Interviewer: How does a small binder hold on to exposed strands where greasy side chains lie among charges and backbone groups that need hydrogen bonds? That is the problem posed by a DUF6504 domain-containing protein from Chloroflexota.

The target sequence: MTRLLQPAERITVDLEDGAPVRFVWRGRDHRVLYLVNRWRADAEWWRVRQWREHYKLITDSGLLLVIYYDLSREAWYVQQVYD

The starting minibinder, 77 residues long: HPPPEEEEEFDREDLAEILKINRRILSRRYPGDPDGRLALRYMDEKERAINSAKSDEELSEAMIDIFARFRRAVRRR

Here is the predicted structure of the unmutated complex.
Amino acid sequence: MTRLLQPAERITVDLEDGAPVRFVWRGRDHRVLYLVNRWRADAEWWRVRQWREHYKLITDSGLLLVIYYDLSREAWYVQQVYD
Amino acid sequence: HPPPEEEEEFDREDLAEILKINRRILSRRYPGDPDGRLALRYMDEKERAINSAKSDEELSEAMIDIFARFRRAVRRR
Repeated sequence: MTRLLQPAERITVDLEDGAPVRFVWRGRDHRVLYLVNRWRADAEWWRVRQWREHYKLITDSGLLLVIYYDLSREAWYVQQVYD
Repeated sequence: HPPPEEEEEFDREDLAEILKINRRILSRRYPGDPDGRLALRYMDEKERAINSAKSDEELSEAMIDIFARFRRAVRRR
């Protein structure tokens, strides 16, 4: 079962070669052990250009979650956490 | 138009690129880390699945199984 965060929670992400490798969420450091998948969601579909790049990750704490970078806000968010 | 947060299905080319990213990052950041070594061991299995799967569906099923086993191994630590 997945939990969609509403609202999405803003986080700080460290990158290496353009890929997320670490982030701080709810006061804890999480190291990325594996990038499961990467995809883009383009919200300019009608009239408003929105660009999000999603990363499904497995962390050293055993989390499976989705984070994304929002181009318009220039910020990273946690969107979804899996059980 | 699909929901913005929906994950795209596995694409062989994307998975191959993602495999290269993972190998590079794990090899550099976690050479002595048991979790990193565990992840690296699953890389070979993933690469074989990418190279040998006969359809996108077969590839997706293989990848899901590999990730589930990897995640369970990390949680047991």

Designer: It lays three helices and an acidic loop against those strands. Every structure and outcome here is computed, and none is measured. Each round alters the parent sequence, the best design so far, and only improvements carry forward.

Interviewer: Is affinity enhanced when the binder has aspartate in place of Glu5, alanine in place of Glu17, methionine in place of Leu19 and threonine in place of Ile25?

Designer: No, predicted affinity is diminished. Alanine cannot keep Glu17's salt bridge to target Arg38, and threonine offers target Val21 less hydrophobic surface. Either might matter, but no substitution is isolated.

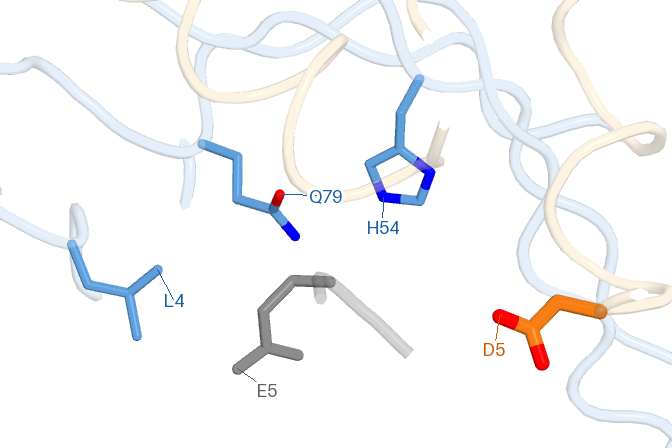
Aspartate (orange) in place of Glu5 (gray), overlaid on the parent pose near target Leu4, His54 and Gln79 (blue). Dashes in these pictures mark polar contacts in a single prediction; the description keeps to bonds found in a majority of the models.

Interviewer: Describe binding with tryptophan in place of Leu19, methionine in place of Ile21, glutamine in place of Phe67 and glutamate in place of Arg71.

Designer: It is predicted to be far weaker. In the parent's third helix, Phe67 rests against target Tyr34 and Val36, while Arg71 hydrogen-bonds to the target backbone. Losing the ring and reversing the charge are plausible contributors.

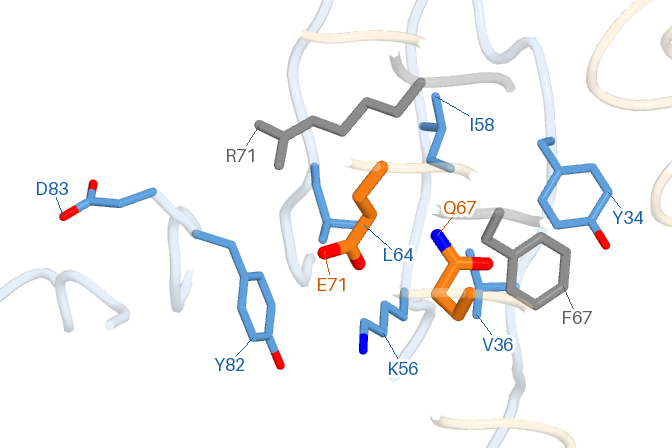
Glutamate in place of Arg71 and glutamine in place of Phe67, near target Tyr34, Val36, Leu64 and Asp83.

Interviewer: What happens with phenylalanine in place of Ile18?

Designer: Predicted binding decreases sharply. This first-helix isoleucine nestles against target Leu35 and Asn37. The variant has no reliable placement, so I can only infer that a rigid ring fits badly there.

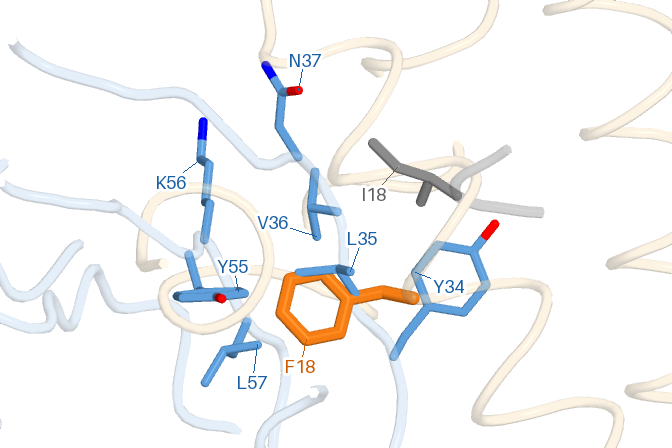
Phenylalanine in place of Ile18, overlaid on the parent pose near target Leu35 and Asn37.

Interviewer: How would binding shift with alanine in place of Glu5?

Designer: It would be expected to weaken. This loop glutamate only grazes the target, around Trp39 and His54, so its contacts don't explain the loss.

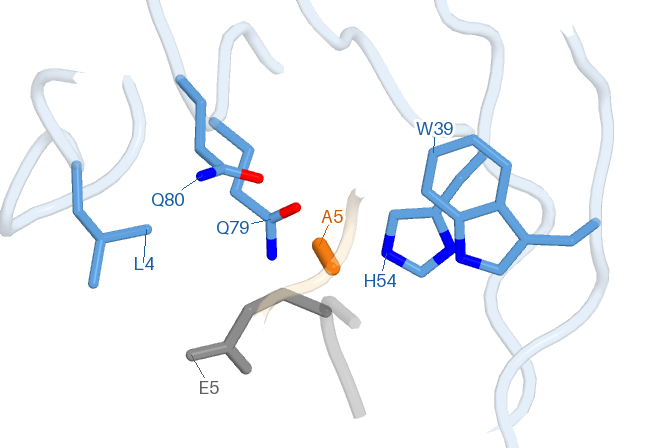
Alanine in place of Glu5, near target Leu4, Trp39 and His54.

Interviewer: Is affinity enhanced by phenylalanine in place of Pro4, histidine in place of Glu5, isoleucine in place of Glu7 and tyrosine in place of Arg75?

Designer: No, computed affinity is greatly diminished. Of these, only Glu7 is firmly engaged, with a hydrogen bond to target Asn37 and a salt bridge to target Lys56. Isoleucine's side chain can make neither, though the other substitutions may contribute.

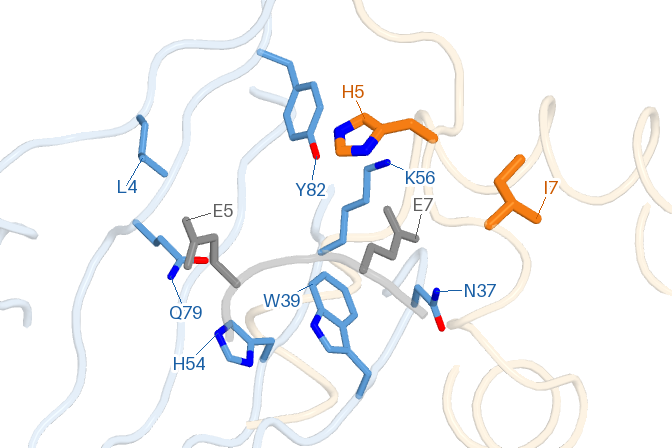
Histidine in place of Glu5 and isoleucine in place of Glu7, overlaid on the parent pose near target Asn37, Trp39 and Lys56.

Interviewer: Describe binding with isoleucine in place of Asn22.

Designer: It is modelled as much weaker than for the parent sequence. From the first helix, Asn22 touches target Tyr34 and hydrogen-bonds to the backbone of target Leu35. A hydrocarbon side chain probably leaves that backbone group without a partner.

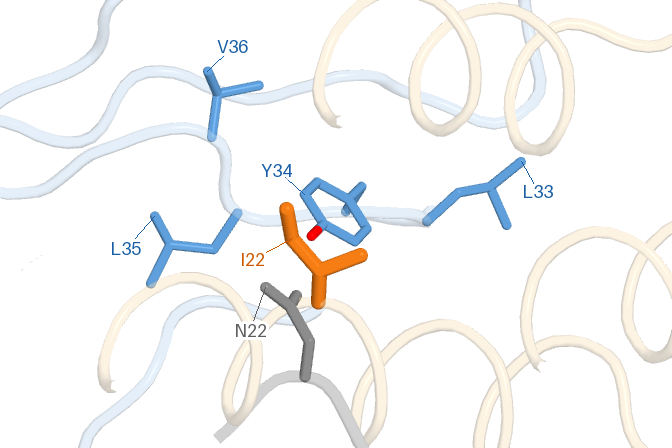
Isoleucine in place of Asn22, overlaid on the parent pose near target Tyr34 and Leu35.

Interviewer: Suppose we put threonine in place of Pro4. What happens?

Designer: Predicted binding decreases. Neither residue keeps steady contact with the target, but binder Phe10 loses its contact with target Asn37. Proline's stiffness may help arrange the loop.

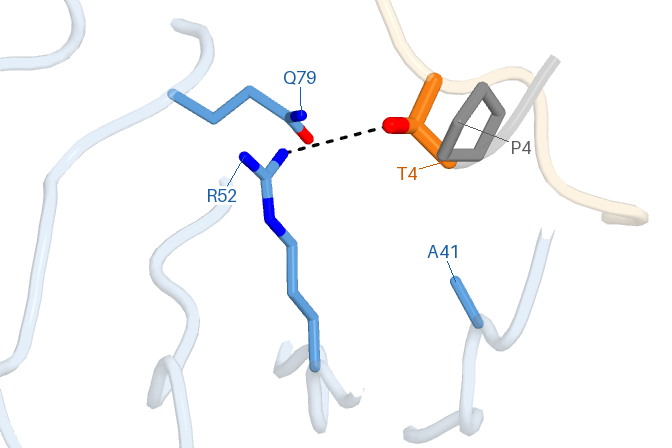
Threonine in place of Pro4, with target Ala41, Arg52 and Gln79.

Interviewer: How would binding shift with threonine in place of Glu7?

Designer: It would be expected to weaken greatly. Glu7 lies against target Asn37 and Trp39 and pairs with target Lys56. Threonine can form hydrogen bonds, but probably lacks the reach and charge this loop arrangement needs.

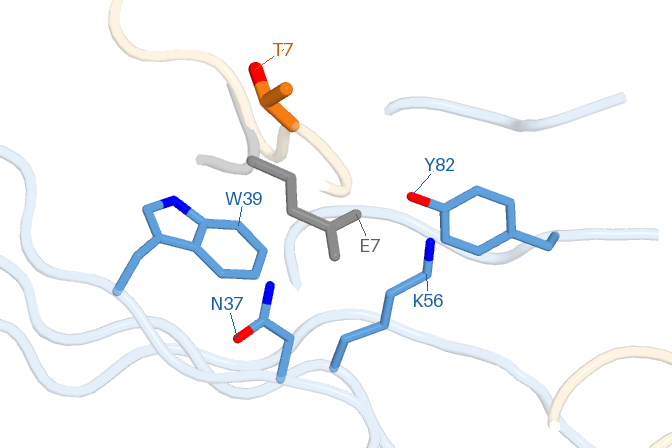
Threonine in place of Glu7, near target Asn37, Trp39 and Lys56.

Interviewer: Does lysine in place of Arg71 enhance affinity?

Designer: No, predicted affinity is greatly diminished. Arg71 hydrogen-bonds to the backbone of target Gly62, Tyr82 and Asp83. Lysine keeps the charge, which suggests that what matters is arginine's broad guanidinium group, able to donate in several directions.

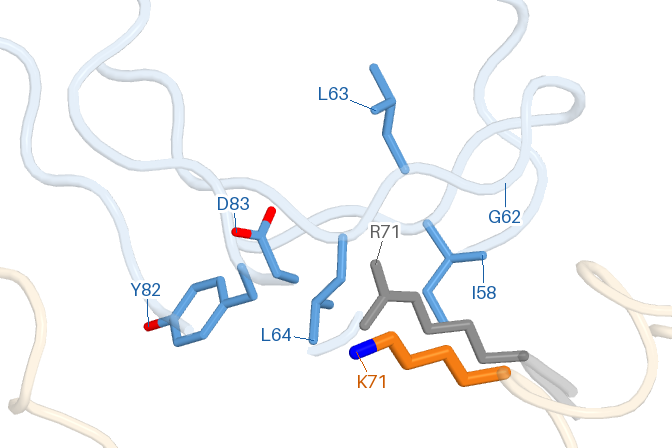
Lysine in place of Arg71, near target Gly62, Tyr82 and Asp83.

Interviewer: Describe binding with leucine in place of Glu6.

Designer: It is predicted to be weaker. The backbone hydrogen bond to target Trp39 disappears, and leucine finds no lasting partner. Binder Phe10 and Ile18 also let go of target Asn37, and gains elsewhere apparently don't compensate.

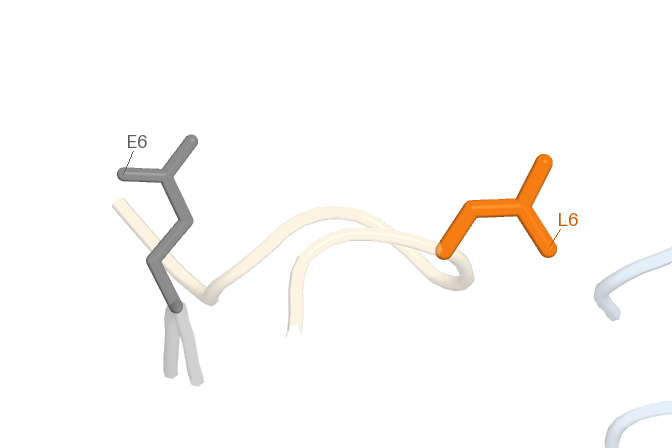
Leucine in place of Glu6, with the parent overlaid on the new pose and no target residue close enough to draw.

Interviewer: What happens with tyrosine in place of Asn22, phenylalanine in place of Leu26, and lysine in place of both Arg28 and Arg75?

Designer: Computed binding decreases steeply. Tyrosine may be too long to reproduce Asn22's backbone hydrogen bond, and Arg28's salt bridge to target Asp17 could suffer too. Their effects can't be separated.

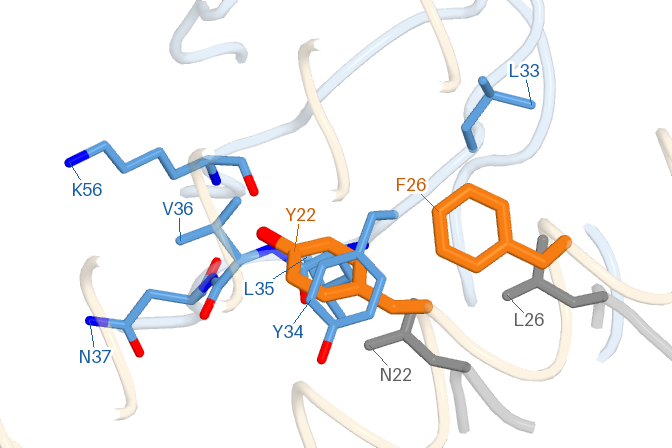
Tyrosine in place of Asn22 and phenylalanine in place of Leu26, overlaid on the parent pose near target Leu33, Tyr34 and Leu35.

Interviewer: How would binding shift with asparagine in place of the binder's Asp35?

Designer: It would be expected to strengthen greatly. This second-helix position still touches target Leu33, and now hydrogen-bonds to both the side chain and backbone of target Asp60. The likely reason is that a neutral amide of similar size removes repulsion between acids and supplies a donor. Binder Asp14 also gains a salt bridge to target Arg38. This variant replaces the starting design as the parent sequence.

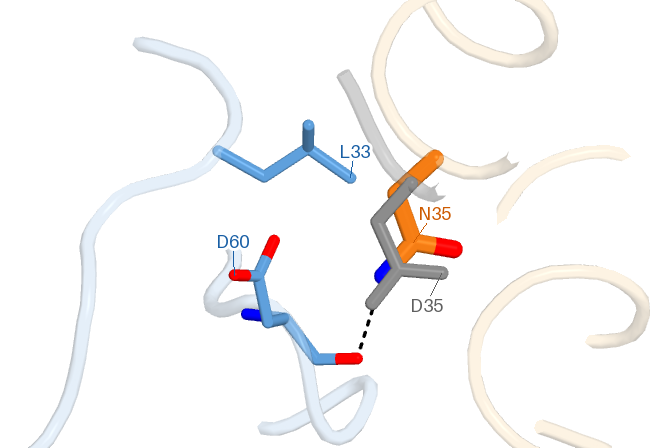
Asparagine in place of Asp35, near target Leu33 and Asp60.

Interviewer: Is affinity enhanced by tryptophan in place of Glu8, histidine in place of Arg24, leucine in place of Gly36 and lysine in place of Tyr42?

Designer: No, modelled affinity is greatly diminished. In the parent, Glu8 meets target Asn37 and Trp39, Arg24 engages target Asp17, and Tyr42 leans on target Tyr34. All could be disturbed, and without a dependable structure the cause stays open.

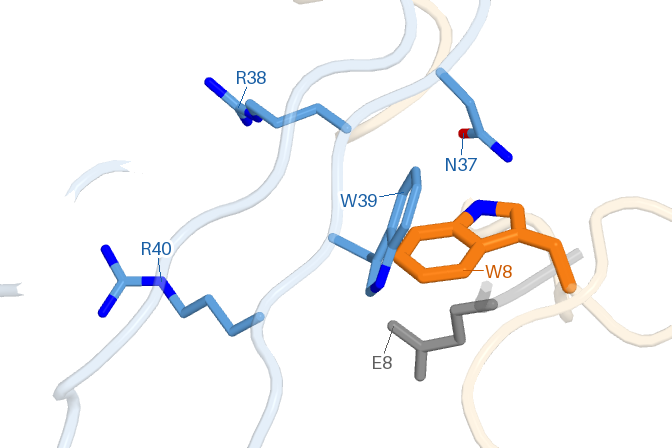
Tryptophan in place of Glu8, near target Asn37 and Trp39.

Interviewer: Describe binding with tyrosine in place of Ile18.

Designer: It is predicted to be far weaker. Ile18 sits against target Leu35, Asn37 and Arg38 in this parent. Phenylalanine fares similarly, so the ring is a likelier problem than the hydroxyl.

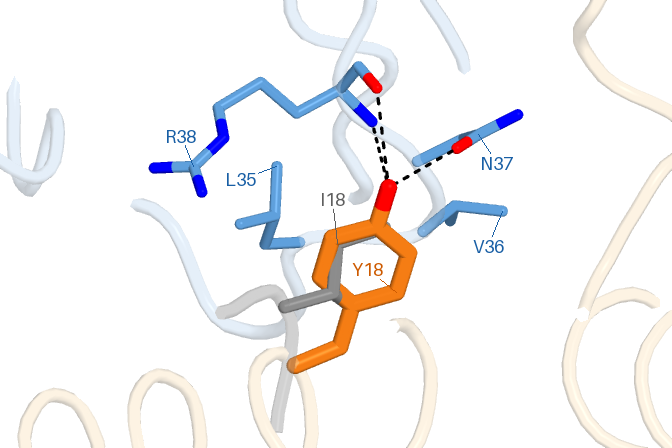
Tyrosine in place of Ile18, near target Leu35, Asn37 and Arg38.

Interviewer: What happens with methionine in place of Ile25, and leucine in place of each of Ile18, Phe67 and Val74?

Designer: Predicted binding increases, and all four substitutions join the parent sequence. Leu18 and Leu67 keep their predecessors' partners. Met25 reaches target Val21 as well as Val32 and Leu33, while Leu74 keeps target Leu33 and trades Asp60 and Gly62 for hydrophobic Ile58.

The pose also moves: binder Pro3 meets target Trp46, binder Glu6 pairs with target Arg52, and binder Glu7 releases target Asn37. Better-fitting aliphatic surfaces may explain the gain, but no single substitution can claim it.

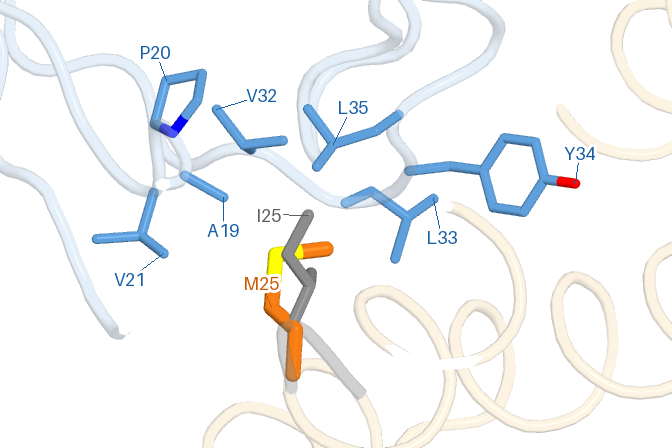
Methionine in place of Ile25, near target Val21, Val32 and Leu33.

Interviewer: How would binding shift with phenylalanine in place of Pro4, on its own?

Designer: It would be expected to stay about the same, so proline remains. Where proline only brushes target Trp46, the ring lies against target Ala41, Asp42, Ala43 and Arg52. Binder Pro3 loses Trp46, however, perhaps offsetting that.

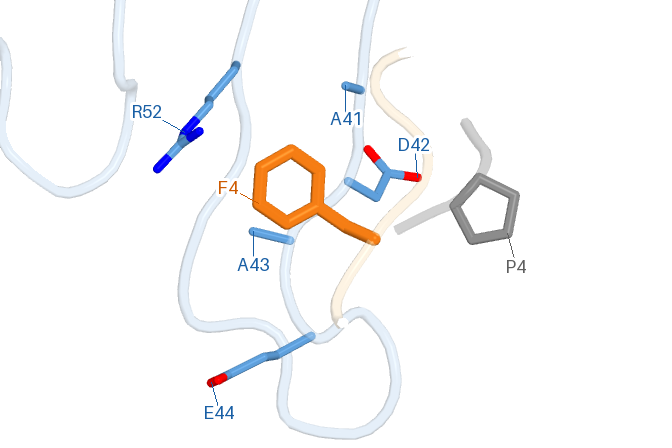
Phenylalanine in place of Pro4, with the parent overlaid on the new pose near target Ala41, Asp42 and Arg52.

Interviewer: Is affinity enhanced by serine in place of Leu15, tryptophan in place of Leu18, isoleucine in place of Asn22 and threonine in place of Tyr30?

Designer: No, predicted affinity is greatly diminished. A ring at position 18 and isoleucine at 22 echo earlier losses. The shorter side chains may also forfeit Leu15's contact with target Asn37 and Tyr30's hydrogen bond to the backbone of target Val32.

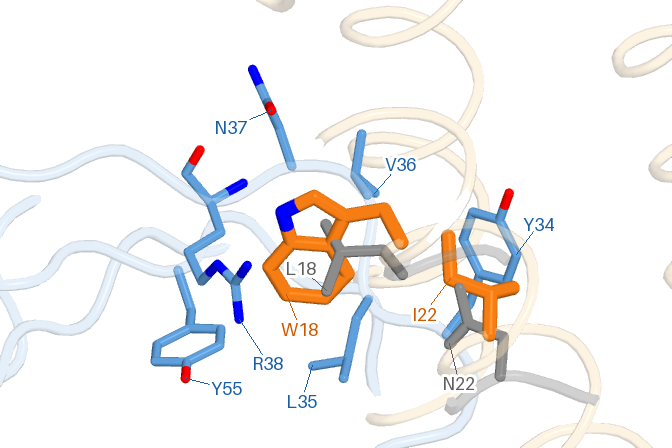
Tryptophan in place of Leu18 and isoleucine in place of Asn22, overlaid on the parent pose near target Tyr34, Leu35 and Asn37.

Interviewer: Describe binding with alanine in place of Glu5, lysine in place of Glu6, glycine in place of Phe70 and glutamate in place of Leu74.

Designer: It is computed to be far weaker, in a shifted pose. Lys6 loses the salt bridge to target Arg52, Gly70 gives up target Tyr34 and Ile58, and Glu74 only skims Ile58. Ala5 removes a like charge near target Glu44, but any benefit seems overwhelmed.

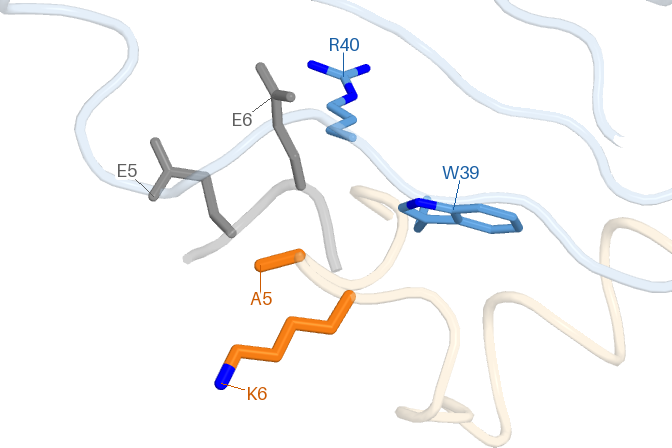
Lysine in place of Glu6 and alanine in place of Glu5, with the parent overlaid on the new pose near target Trp39 and Arg40.

Interviewer: Which design comes out best overall?

Designer: The one carrying Leu18, Met25, Asn35, Leu67 and Leu74. It is predicted to bind far better than the start, with a confidently modelled interface.

Its sequence: HPPPEEEEEFDREDLAELLKINRRMLSRRYPGDPNGRLALRYMDEKERAINSAKSDEELSEAMIDILARFRRALRRR

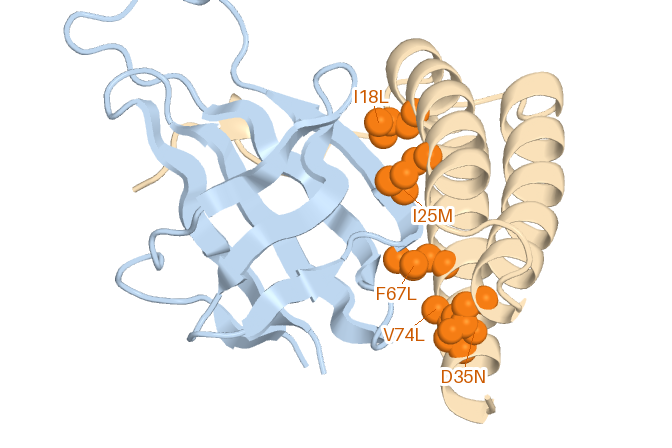
The whole final complex, with the target pale blue, the binder pale orange and side chains that differ from the start as orange spheres.

Interviewer: What does this target want from a binder?

Designer: The predictions favor hydrophobic contact combined with well-placed hydrogen bonds. On the binder, that means isoleucine or leucine at 18 and, on evidence from grouped substitutions, nonpolar side chains at 25, 67, 70 and 74, covering target Val21, Leu33, Tyr34, Val36 and Ile58.

They favor binder Asn22 and Arg71 for bonding to the target backbone, and neutral Asn35 near target Asp60. The hydrogen bonds to Asp60 are absent from the final model, so removing the charge may be the lasting benefit. They also favor an acidic loop along target Asn37 and Trp39, where binder Glu6 and Glu8 end up paired with target Arg52 and Lys56.

They argue against aromatic rings at binder position 18, an acid at 35, greasy or bulky replacements at 22, lysine at 71, and stripping away the loop's glutamates.